# Changing a nanobody against a Bacillaceae nucleotidyltransferase domain-containing protein

Target, a nucleotidyltransferase domain-containing protein from Bacillaceae: MNHVDQIIQSISSLNFVCTVDIVGSHSNDTNDKYSDVDLVVHVLDEPADKALLRISYFLCEKYSPLWYDYANSLMPNKFLVSMYFENTTPFKFIDIGIINNEAQFYNKDDFKNDKWIHLMKLWVMNFKYYVRKSERFESSFNNMMASAGINDFKNHADGFKKLLNVLSTKESINKKNLWLLYNEYQIHKHLY

Starting nanobody, numbered sequentially rather than by an antibody scheme: QLQLVESGGGLVQAGGSMRLSCAASGFTSINAWGWHRQAPGKQRELVAKINSYGIYYDDSVKGRFTISRDNTKNTVYLQMNSLKVEDTAVYYCAAVITSGDYSNRYWGQGTQVTVSS

The two are predicted to dock like this:
Amino acid sequence: MNHVDQIIQSISSLNFVCTVDIVGSHSNDTNDKYSDVDLVVHVLDEPADKALLRISYFLCEKYSPLWYDYANSLMPNKFLVSMYFENTTPFKFIDIGIINNEAQFYNKDDFKNDKWIHLMKLWVMNFKYYVRKSERFESSFNNMMASAGINDFKNHADGFKKLLNVLSTKESINKKNLWLLYNEYQIHKHLY
Amino acid sequence: QLQLVESGGGLVQAGGSMRLSCAASGFTSINAWGWHRQAPGKQRELVAKINSYGIYYDDSVKGRFTISRDNTKNTVYLQMNSLKVEDTAVYYCAAVITSGDYSNRYWGQGTQVTVSS
């Protein structure tokens, strides 16, 4: 049983979880080291916001992810946490979305992110856009750099490097994870 | 029409055994099954759950109850052994159907289980 299957089985064992589906990555055989794992957790007896907190706490207790980050900027009714576990590449994190059919007004004040972990997640996402030459890259990259307070970069590669340097000074950032990102940066910075 | 029909309930002495069945009709695929129970004056509570990834049991029934299913018959079962008076309740089966970002749960009518001392 691989690590992802263990996580799915553990989530499925929770009393308020009906079932878990895997989505997105199966459809085109392009599952590379940049491909995310997308889980949809169906709940019916627990509000989606509370379910997300309970699942996040449970997985942190059981598996000690190197980082997690809530997707607070998604649509108001979308409840998602991203988690990274050390036995995958730093670019293949798991997205865990909660589905509950009850539509309602929502705020996400209880989903607290560490600023620097969030920027590291954005670094990973934008590096994928950069390598893949995504149309989303320019605006997403510029927003990331603005959020990081970095305005004095010469080009995209320099911007990526400067953000890694800032992250290296932050207590909340796992240094092993950062080292893995730096190595991937070195491999690809000259190709684009 | 989508229907769930429970059977197998009744009266049993403490320490005895009973098997509940729940048959689904009108469903093409069921993603998860559950057994719930509601004792007099209490809220309905999950007893056991089964889906393609595993099985859950409430702590009060672990080691005594076994959930199983037969997908070819669209049927879920609950084998209840070493029954206690506190297991007395109406037992409901539930079936969950999922499709993308959507899920629905359907309930059976319930079957009474009474455990006498």

All structures and binding outcomes described here were computed predictions, not measurements.

## S103->P

The binder with S103->P was predicted to outbind the starting design. In the binder's CDR3, serine had rested against target H42 and made a hydrogen bond from its backbone to target N101. Proline gave up that bond but kept H42, and it also reached target L44, I99 and N100.

Proline has no backbone NH to donate, but its ring offers a nonpolar surface and restricts the motion of a loop. The wider packing, perhaps helped by a stiffer CDR3, seems to have outweighed the lost bond. This mutant became the template, the design on which further changes were made.

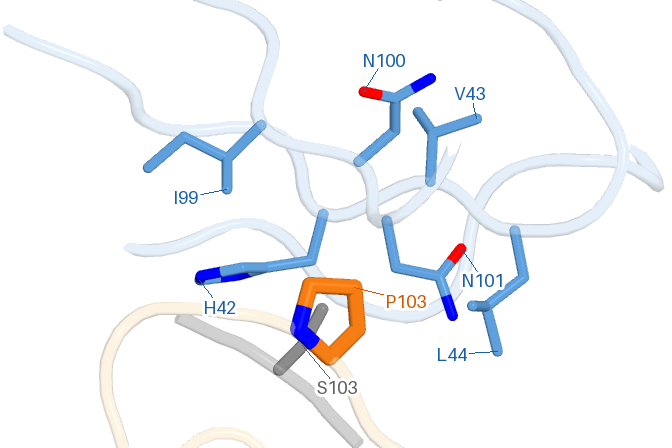
S103->P beside target H42, L44, I99 and N101, with the old side chain in gray, the new one in orange and target residues in blue. The close-ups each come from a single predicted structure, whose polar contacts are dashed; only those that persist from model to model count as bonds in the text.

## K49->Y + N51->V + D101->M

Following K49->Y + N51->V + D101->M, the target was expected to be bound far worse than by the template. In CDR2, binder K49 had hydrogen-bonded to the backbone of target S12, L14 and V17, and binder N51 to the backbone of target C18. Binder D101, in CDR3, had only grazed target H42 and I99.

The mutant could not be placed reliably on the target, so its new contacts were unknown. A lysine ammonium group can donate to several carbonyl oxygens at once, which tyrosine cannot reproduce, and a valine side chain forms no hydrogen bonds. Loss of the CDR2 bonds was therefore a plausible cause, though no change was tested alone. The template was kept.

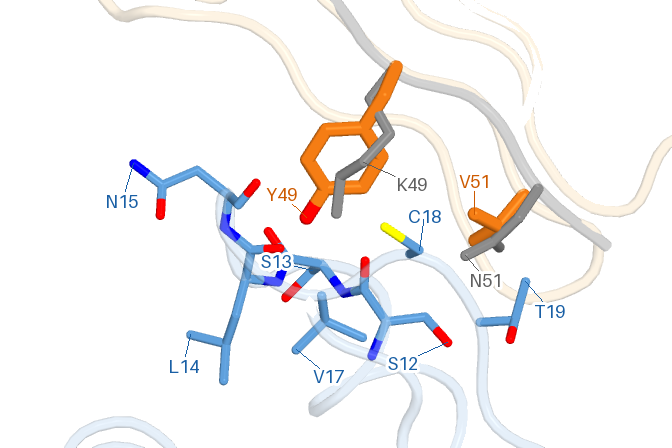
K49->Y + N51->V laid onto the template's pose, near target S12, L14, V17 and C18.

## Y53->D + V96->I + T98->H

With Y53->D + V96->I + T98->H applied, predicted binding was greatly reduced. Binder Y53 in CDR2 had lain against target I8. In CDR3, V96 had met target C18 and L44, and T98 had met target H42.

No trustworthy bound arrangement emerged. Aspartate would put a charge beside a nonpolar isoleucine, while the larger side chains at 96 and 98 might crowd the target. Any of these could have contributed, and all were discarded.

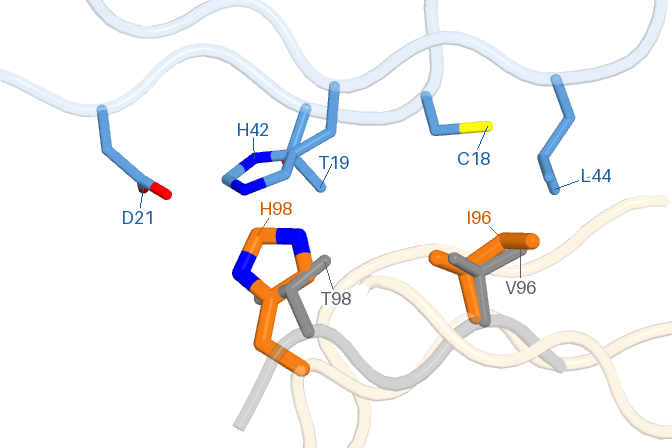
V96->I + T98->H overlaid on the template's pose, with target C18, D21, H42 and L44.

## Y56->F + Y102->V + R105->Y

The bottom line on Y56->F + Y102->V + R105->Y was much poorer predicted binding. Binder Y56 in CDR2 had contacted target N15, and binder Y102 in CDR3 had contacted target I99. Further along CDR3, R105 had lain against target L44 and formed a salt bridge with target D45.

The mutant's position on the target was uncertain. Neutral tyrosine cannot replace arginine in a salt bridge, which made R105->Y a reasonable suspect, but its effect could not be separated from the others. The template stayed as it was.

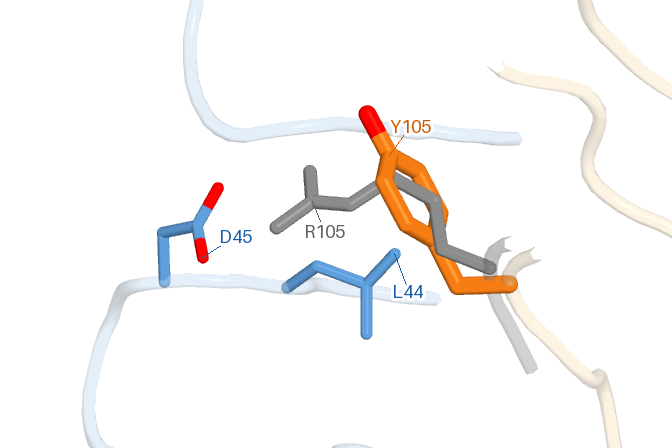
R105->Y placed on the template's pose, next to target L44 and D45.

## Y56->F + V96->T + T98->V

The binder with Y56->F + V96->T + T98->V was predicted to underperform the template by a wide margin. The changes removed a hydroxyl from the ring beside target N15, introduced one beside target C18 and L44, and replaced one with a methyl beside target H42.

Although side-chain shapes hardly changed, no dependable complex was obtained. A polar threonine may have suited the nonpolar neighbors of binder position 96 poorly, but the contacts did not settle the cause. The mutant was dropped.

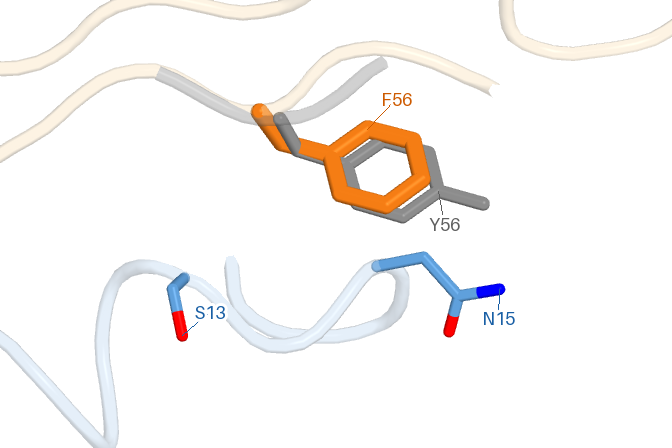
Y56->F with target S13 and N15.

## G54->A + D101->Y

Following G54->A + D101->Y, the target was expected to be bound better than by the template. Binder G54 in CDR2 had made no consistent contact, whereas alanine sat against S12 and S13 of a target helix. At binder position 101, an aspartate that had only brushed target H42 and I99 became a tyrosine that packed against I99. Binder N51 also gained a hydrogen bond to the backbone of target S12.

The added methyl may have filled a small gap, and an aromatic ring is a more natural partner for isoleucine than a carboxylate is. Either change or both could have produced the gain, and together they entered the template.

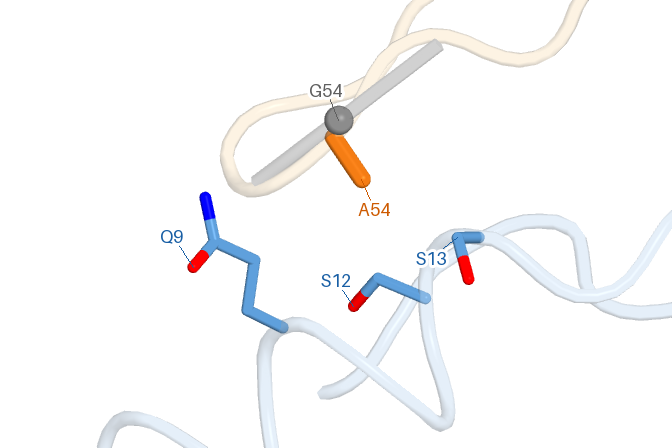
G54->A beside target Q9, S12 and S13.

## N31->S + T98->V + Y102->S

With N31->S + T98->V + Y102->S applied, modelled binding was enhanced. Binder position 31 in CDR1 only skimmed target T19, before and after. Valine at 98 kept threonine's contact with target H42. Binder Y102 had by now spread over target I99, N100 and N101, and serine exchanged that packing for a hydrogen bond to N101.

Elsewhere, binder V96 lost target L44, and binder P103 lost target I99 and N100, so the design improved despite shedding contacts. A small polar residue may have suited the target's asparagine better than a bulky ring, although the contacts explained the gain only in part. This mutant became the template.

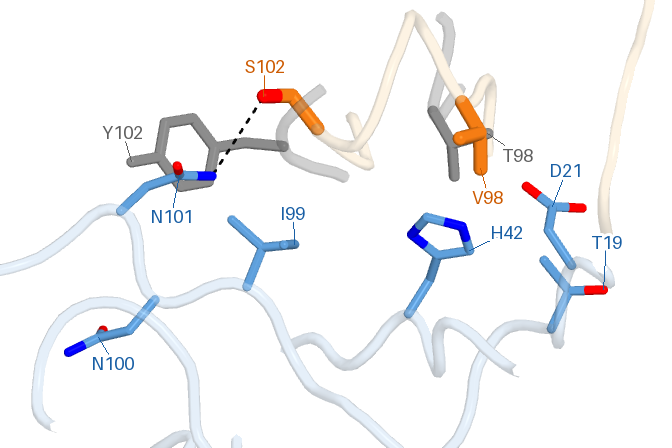
T98->V + Y102->S near target H42, I99, N100 and N101.

## P103->K

The verdict on P103->K was far poorer computed binding. The binder's proline had fitted against target H42 and L44. Lysine kept L44 and hydrogen-bonded to the backbone of target V43, but lost H42. Binder S102 also lost its bond to target N101, and binder N51 its contact with target T19.

As a lone change, this showed that position 103 mattered. Proline probably held CDR3 in a shape that helped its neighbors bind, and a new hydrogen bond did not compensate. The template kept proline.

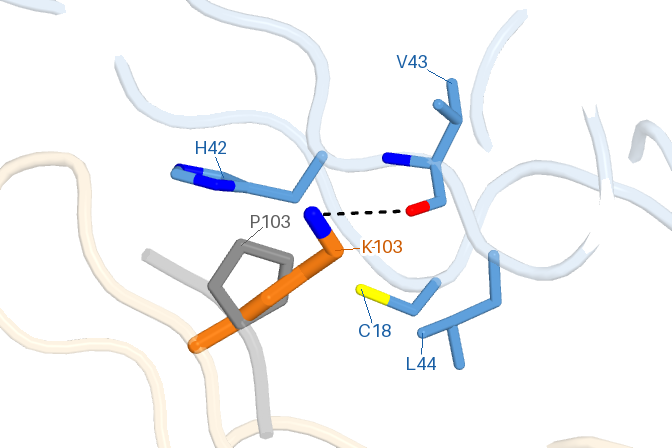
P103->K among target C18, H42, V43 and L44.

## K49->W + V96->R

The binder with K49->W + V96->R fell far short of the template in predicted binding. Binder K49 had bonded to the backbone of target S12, L14 and V17 while leaning on V17, and binder V96 had touched target C18.

No convincing binding mode was found. Tryptophan could hardly have reproduced lysine's bonds, and arginine brought length and charge to a compact nonpolar contact. Either might have been enough, and neither was retained.

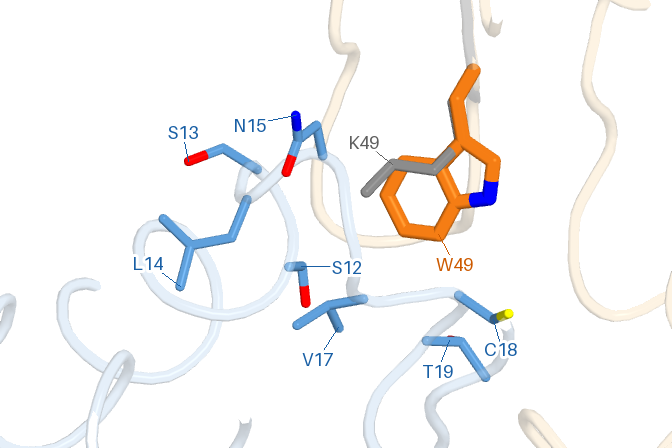
K49->W superimposed on the template's pose, by target S12, L14, N15 and V17.

## Y53->N + P103->S

Following Y53->N + P103->S, the target was predicted to be held much more weakly than by the template. Asparagine at binder position 53 kept target I8 but lost S12. Serine at 103 recovered its original backbone bond to target N101 but lacked proline's packing against H42 and L44.

Binder V96 regained target L44, yet binder N51 lost target S12 and T19, and binder S102 lost its bond to target N101. The losses resembled those after P103->K, which suggested a role for the missing proline, though Y53->N may have added to them. The template was unchanged.

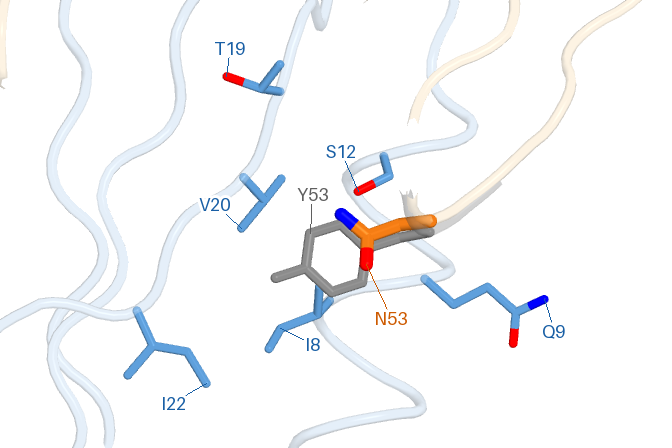
Y53->N with target I8, Q9, S12 and V20.

## Y53->N + A54->Y + V96->I

With Y53->N + A54->Y + V96->I applied, computed binding dropped sharply. In the template, Y53 had covered target I8 and S12, A54 had sat against target S12 and S13, and V96 had met target C18.

The mutant's placement was too uncertain to reveal contacts. A tyrosine might not fit where a methyl had lain against the helix, but the lost ring at 53 and the extra bulk at 96 were also candidates. None was carried forward.

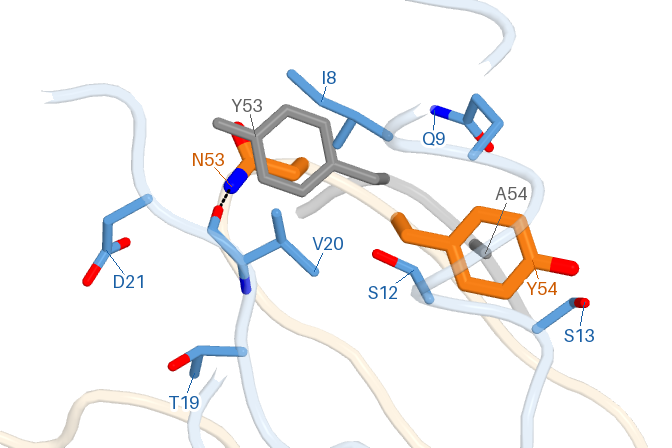
Y53->N + A54->Y beside target I8, Q9, S12 and S13.

## A32->F

The bottom line on A32->F was much weaker predicted binding. Binder A32 in CDR1 had made only glancing contact with target C18, and with phenylalanine there the binder had no reliable position on the target.

A light contact need not mean spare room. The ring probably collided with the target or disturbed the binder's own loops. Alanine stayed.

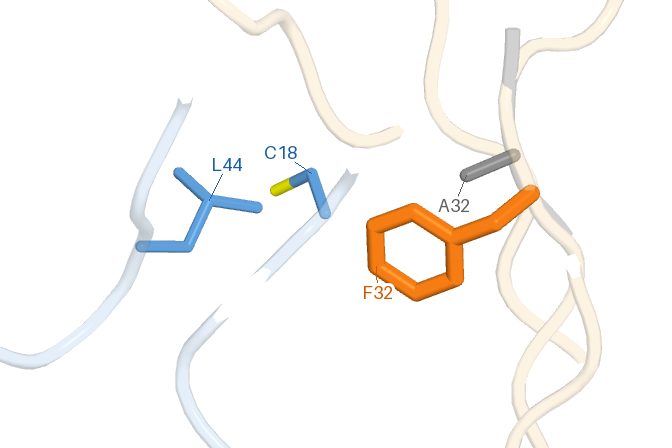
A32->F near target C18 and L44.

## V96->W + P103->N

The binder with V96->W + P103->N was predicted to underperform the template severely. Tryptophan at binder position 96 kept target C18 and added L44. Asparagine at 103 made a backbone hydrogen bond to target N101 but gave up H42 and L44.

Binder N51 again lost target S12 and T19, and binder S102 lost its bond to target N101. This recurring pattern pointed toward the removal of proline, without clearing the bulky tryptophan. The mutant was set aside.

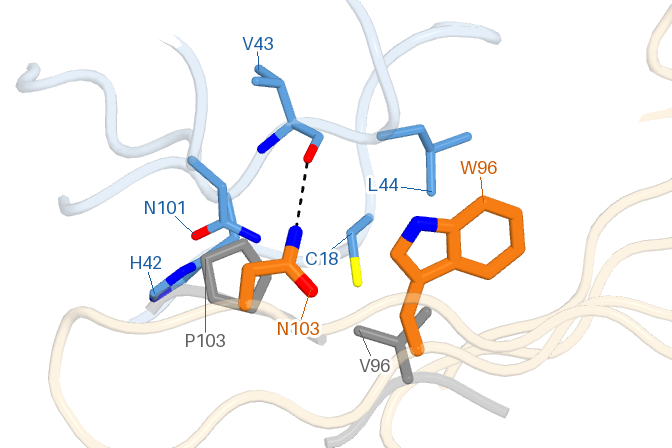
V96->W + P103->N with target C18, H42, L44 and N101.

## Y53->W + Y101->W

Following Y53->W + Y101->W, the target was expected to be bound about as well as by the template. Binder W53 kept target I8 and S12 and reached D5 and I22. It also hydrogen-bonded through its own backbone to target Q9, and made a bond to the backbone of target V20. Binder W101 lay against target V40 and I99, just as the template's tyrosine had.

Both sites appeared to accept a larger aromatic ring, but the contacts did not explain why the added interactions brought no gain. The template kept its tyrosines.

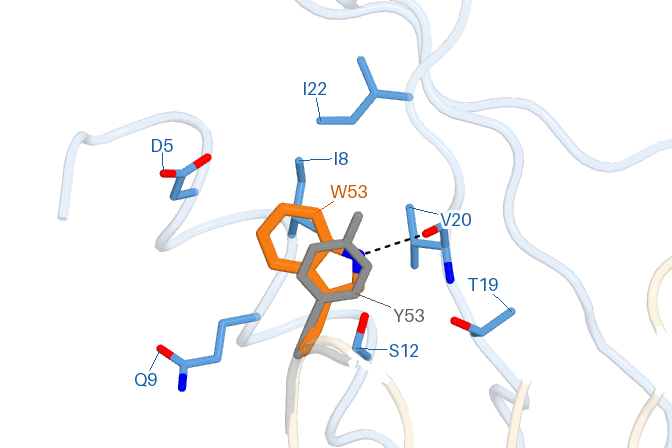
Y53->W among target D5, I8, Q9, S12, V20 and I22.

## A32->W + K49->L + R105->K

With A32->W + K49->L + R105->K applied, modelled binding was strongly reduced, and no credible complex emerged. Tryptophan put a large ring at binder position 32, near target C18, where phenylalanine alone had already been harmful. Leucine could not make the side-chain bonds from binder position 49 to the backbone of target S12, L14 and V17.

Lysine at 105 preserved the charge that had paired with target D45, though not necessarily arginine's fit against target L44. Its own effect could not be judged in this company. The template was retained.

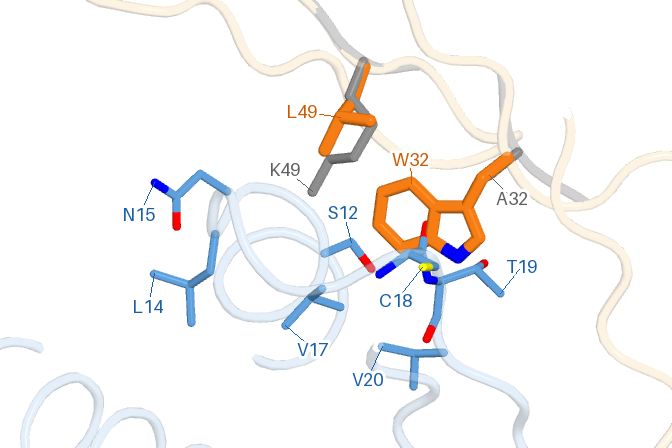
A32->W + K49->L laid onto the template's pose, with target S12, L14, V17 and C18.

## Y53->T

The verdict on Y53->T was poorer predicted binding. Threonine at binder position 53 still touched target I8 and replaced tyrosine's packing against target S12 with a hydrogen bond. Binder V96 regained target L44, but binder N51 lost its bond to target S12 and its contact with T19, and binder P103 lost target H42.

This isolated change suggested that a large ring at 53 helped seat the wider interface in a way that a small polar side chain could not. Tyrosine was kept.

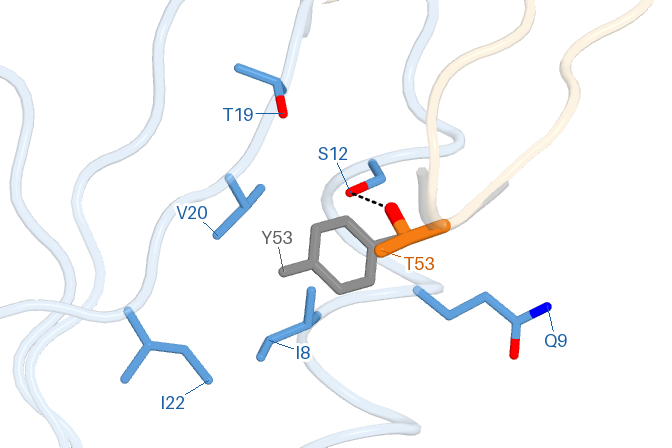
Y53->T beside target I8, Q9, S12 and V20.

## The resulting design

The best design carried N31->S + G54->A + T98->V + D101->Y + Y102->S + S103->P. It was predicted to bind far better than the starting nanobody, with moderate confidence in the modelled interface.

Final sequence: QLQLVESGGGLVQAGGSMRLSCAASGFTSISAWGWHRQAPGKQRELVAKINSYAIYYDDSVKGRFTISRDNTKNTVYLQMNSLKVEDTAVYYCAAVIVSGYSPNRYWGQGTQVTVSS

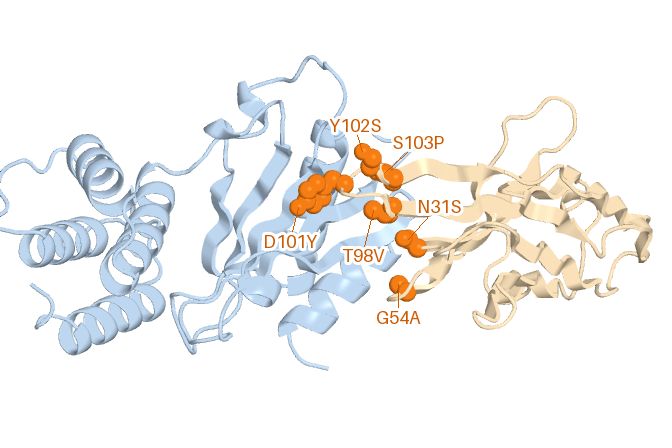
The whole final complex, with the target in pale blue, the binder in pale orange and the side chains that differ from the start as orange spheres.

## What the predictions favored against this target

CDR2 and CDR3 carried the interface, assisted by framework L46 against target N15. In CDR2, the predictions favored hydrogen-bond donors facing the target's backbone: K49 for target S12, L14 and V17, and N51 for target S12 and C18. They also favored an aromatic ring at 53 against target I8 and S12, and a small alanine at 54 against the same helix. Binder Y56 remained beside target N15.

In CDR3, the clearest preference was for proline at 103, against target H42 and L44. The best design also had valines at 96 and 98 for target C18 and H42, an aromatic at 101 for target V40 and I99, serine at 102 for target N101, and arginine at 105 for target L44 and D45. Only binder positions 32, 53 and 103 were changed alone, so the other preferences were less certain.

The predictions disfavored bulk at binder position 32, small polar residues at 53 and every tested replacement of P103. Mutants that replaced K49, N51, Y56, V96 or R105 also fared badly, always alongside other changes. Extra contacts did not guarantee better predicted binding, so a change was best judged by what it preserved across both loops as well as by what it added.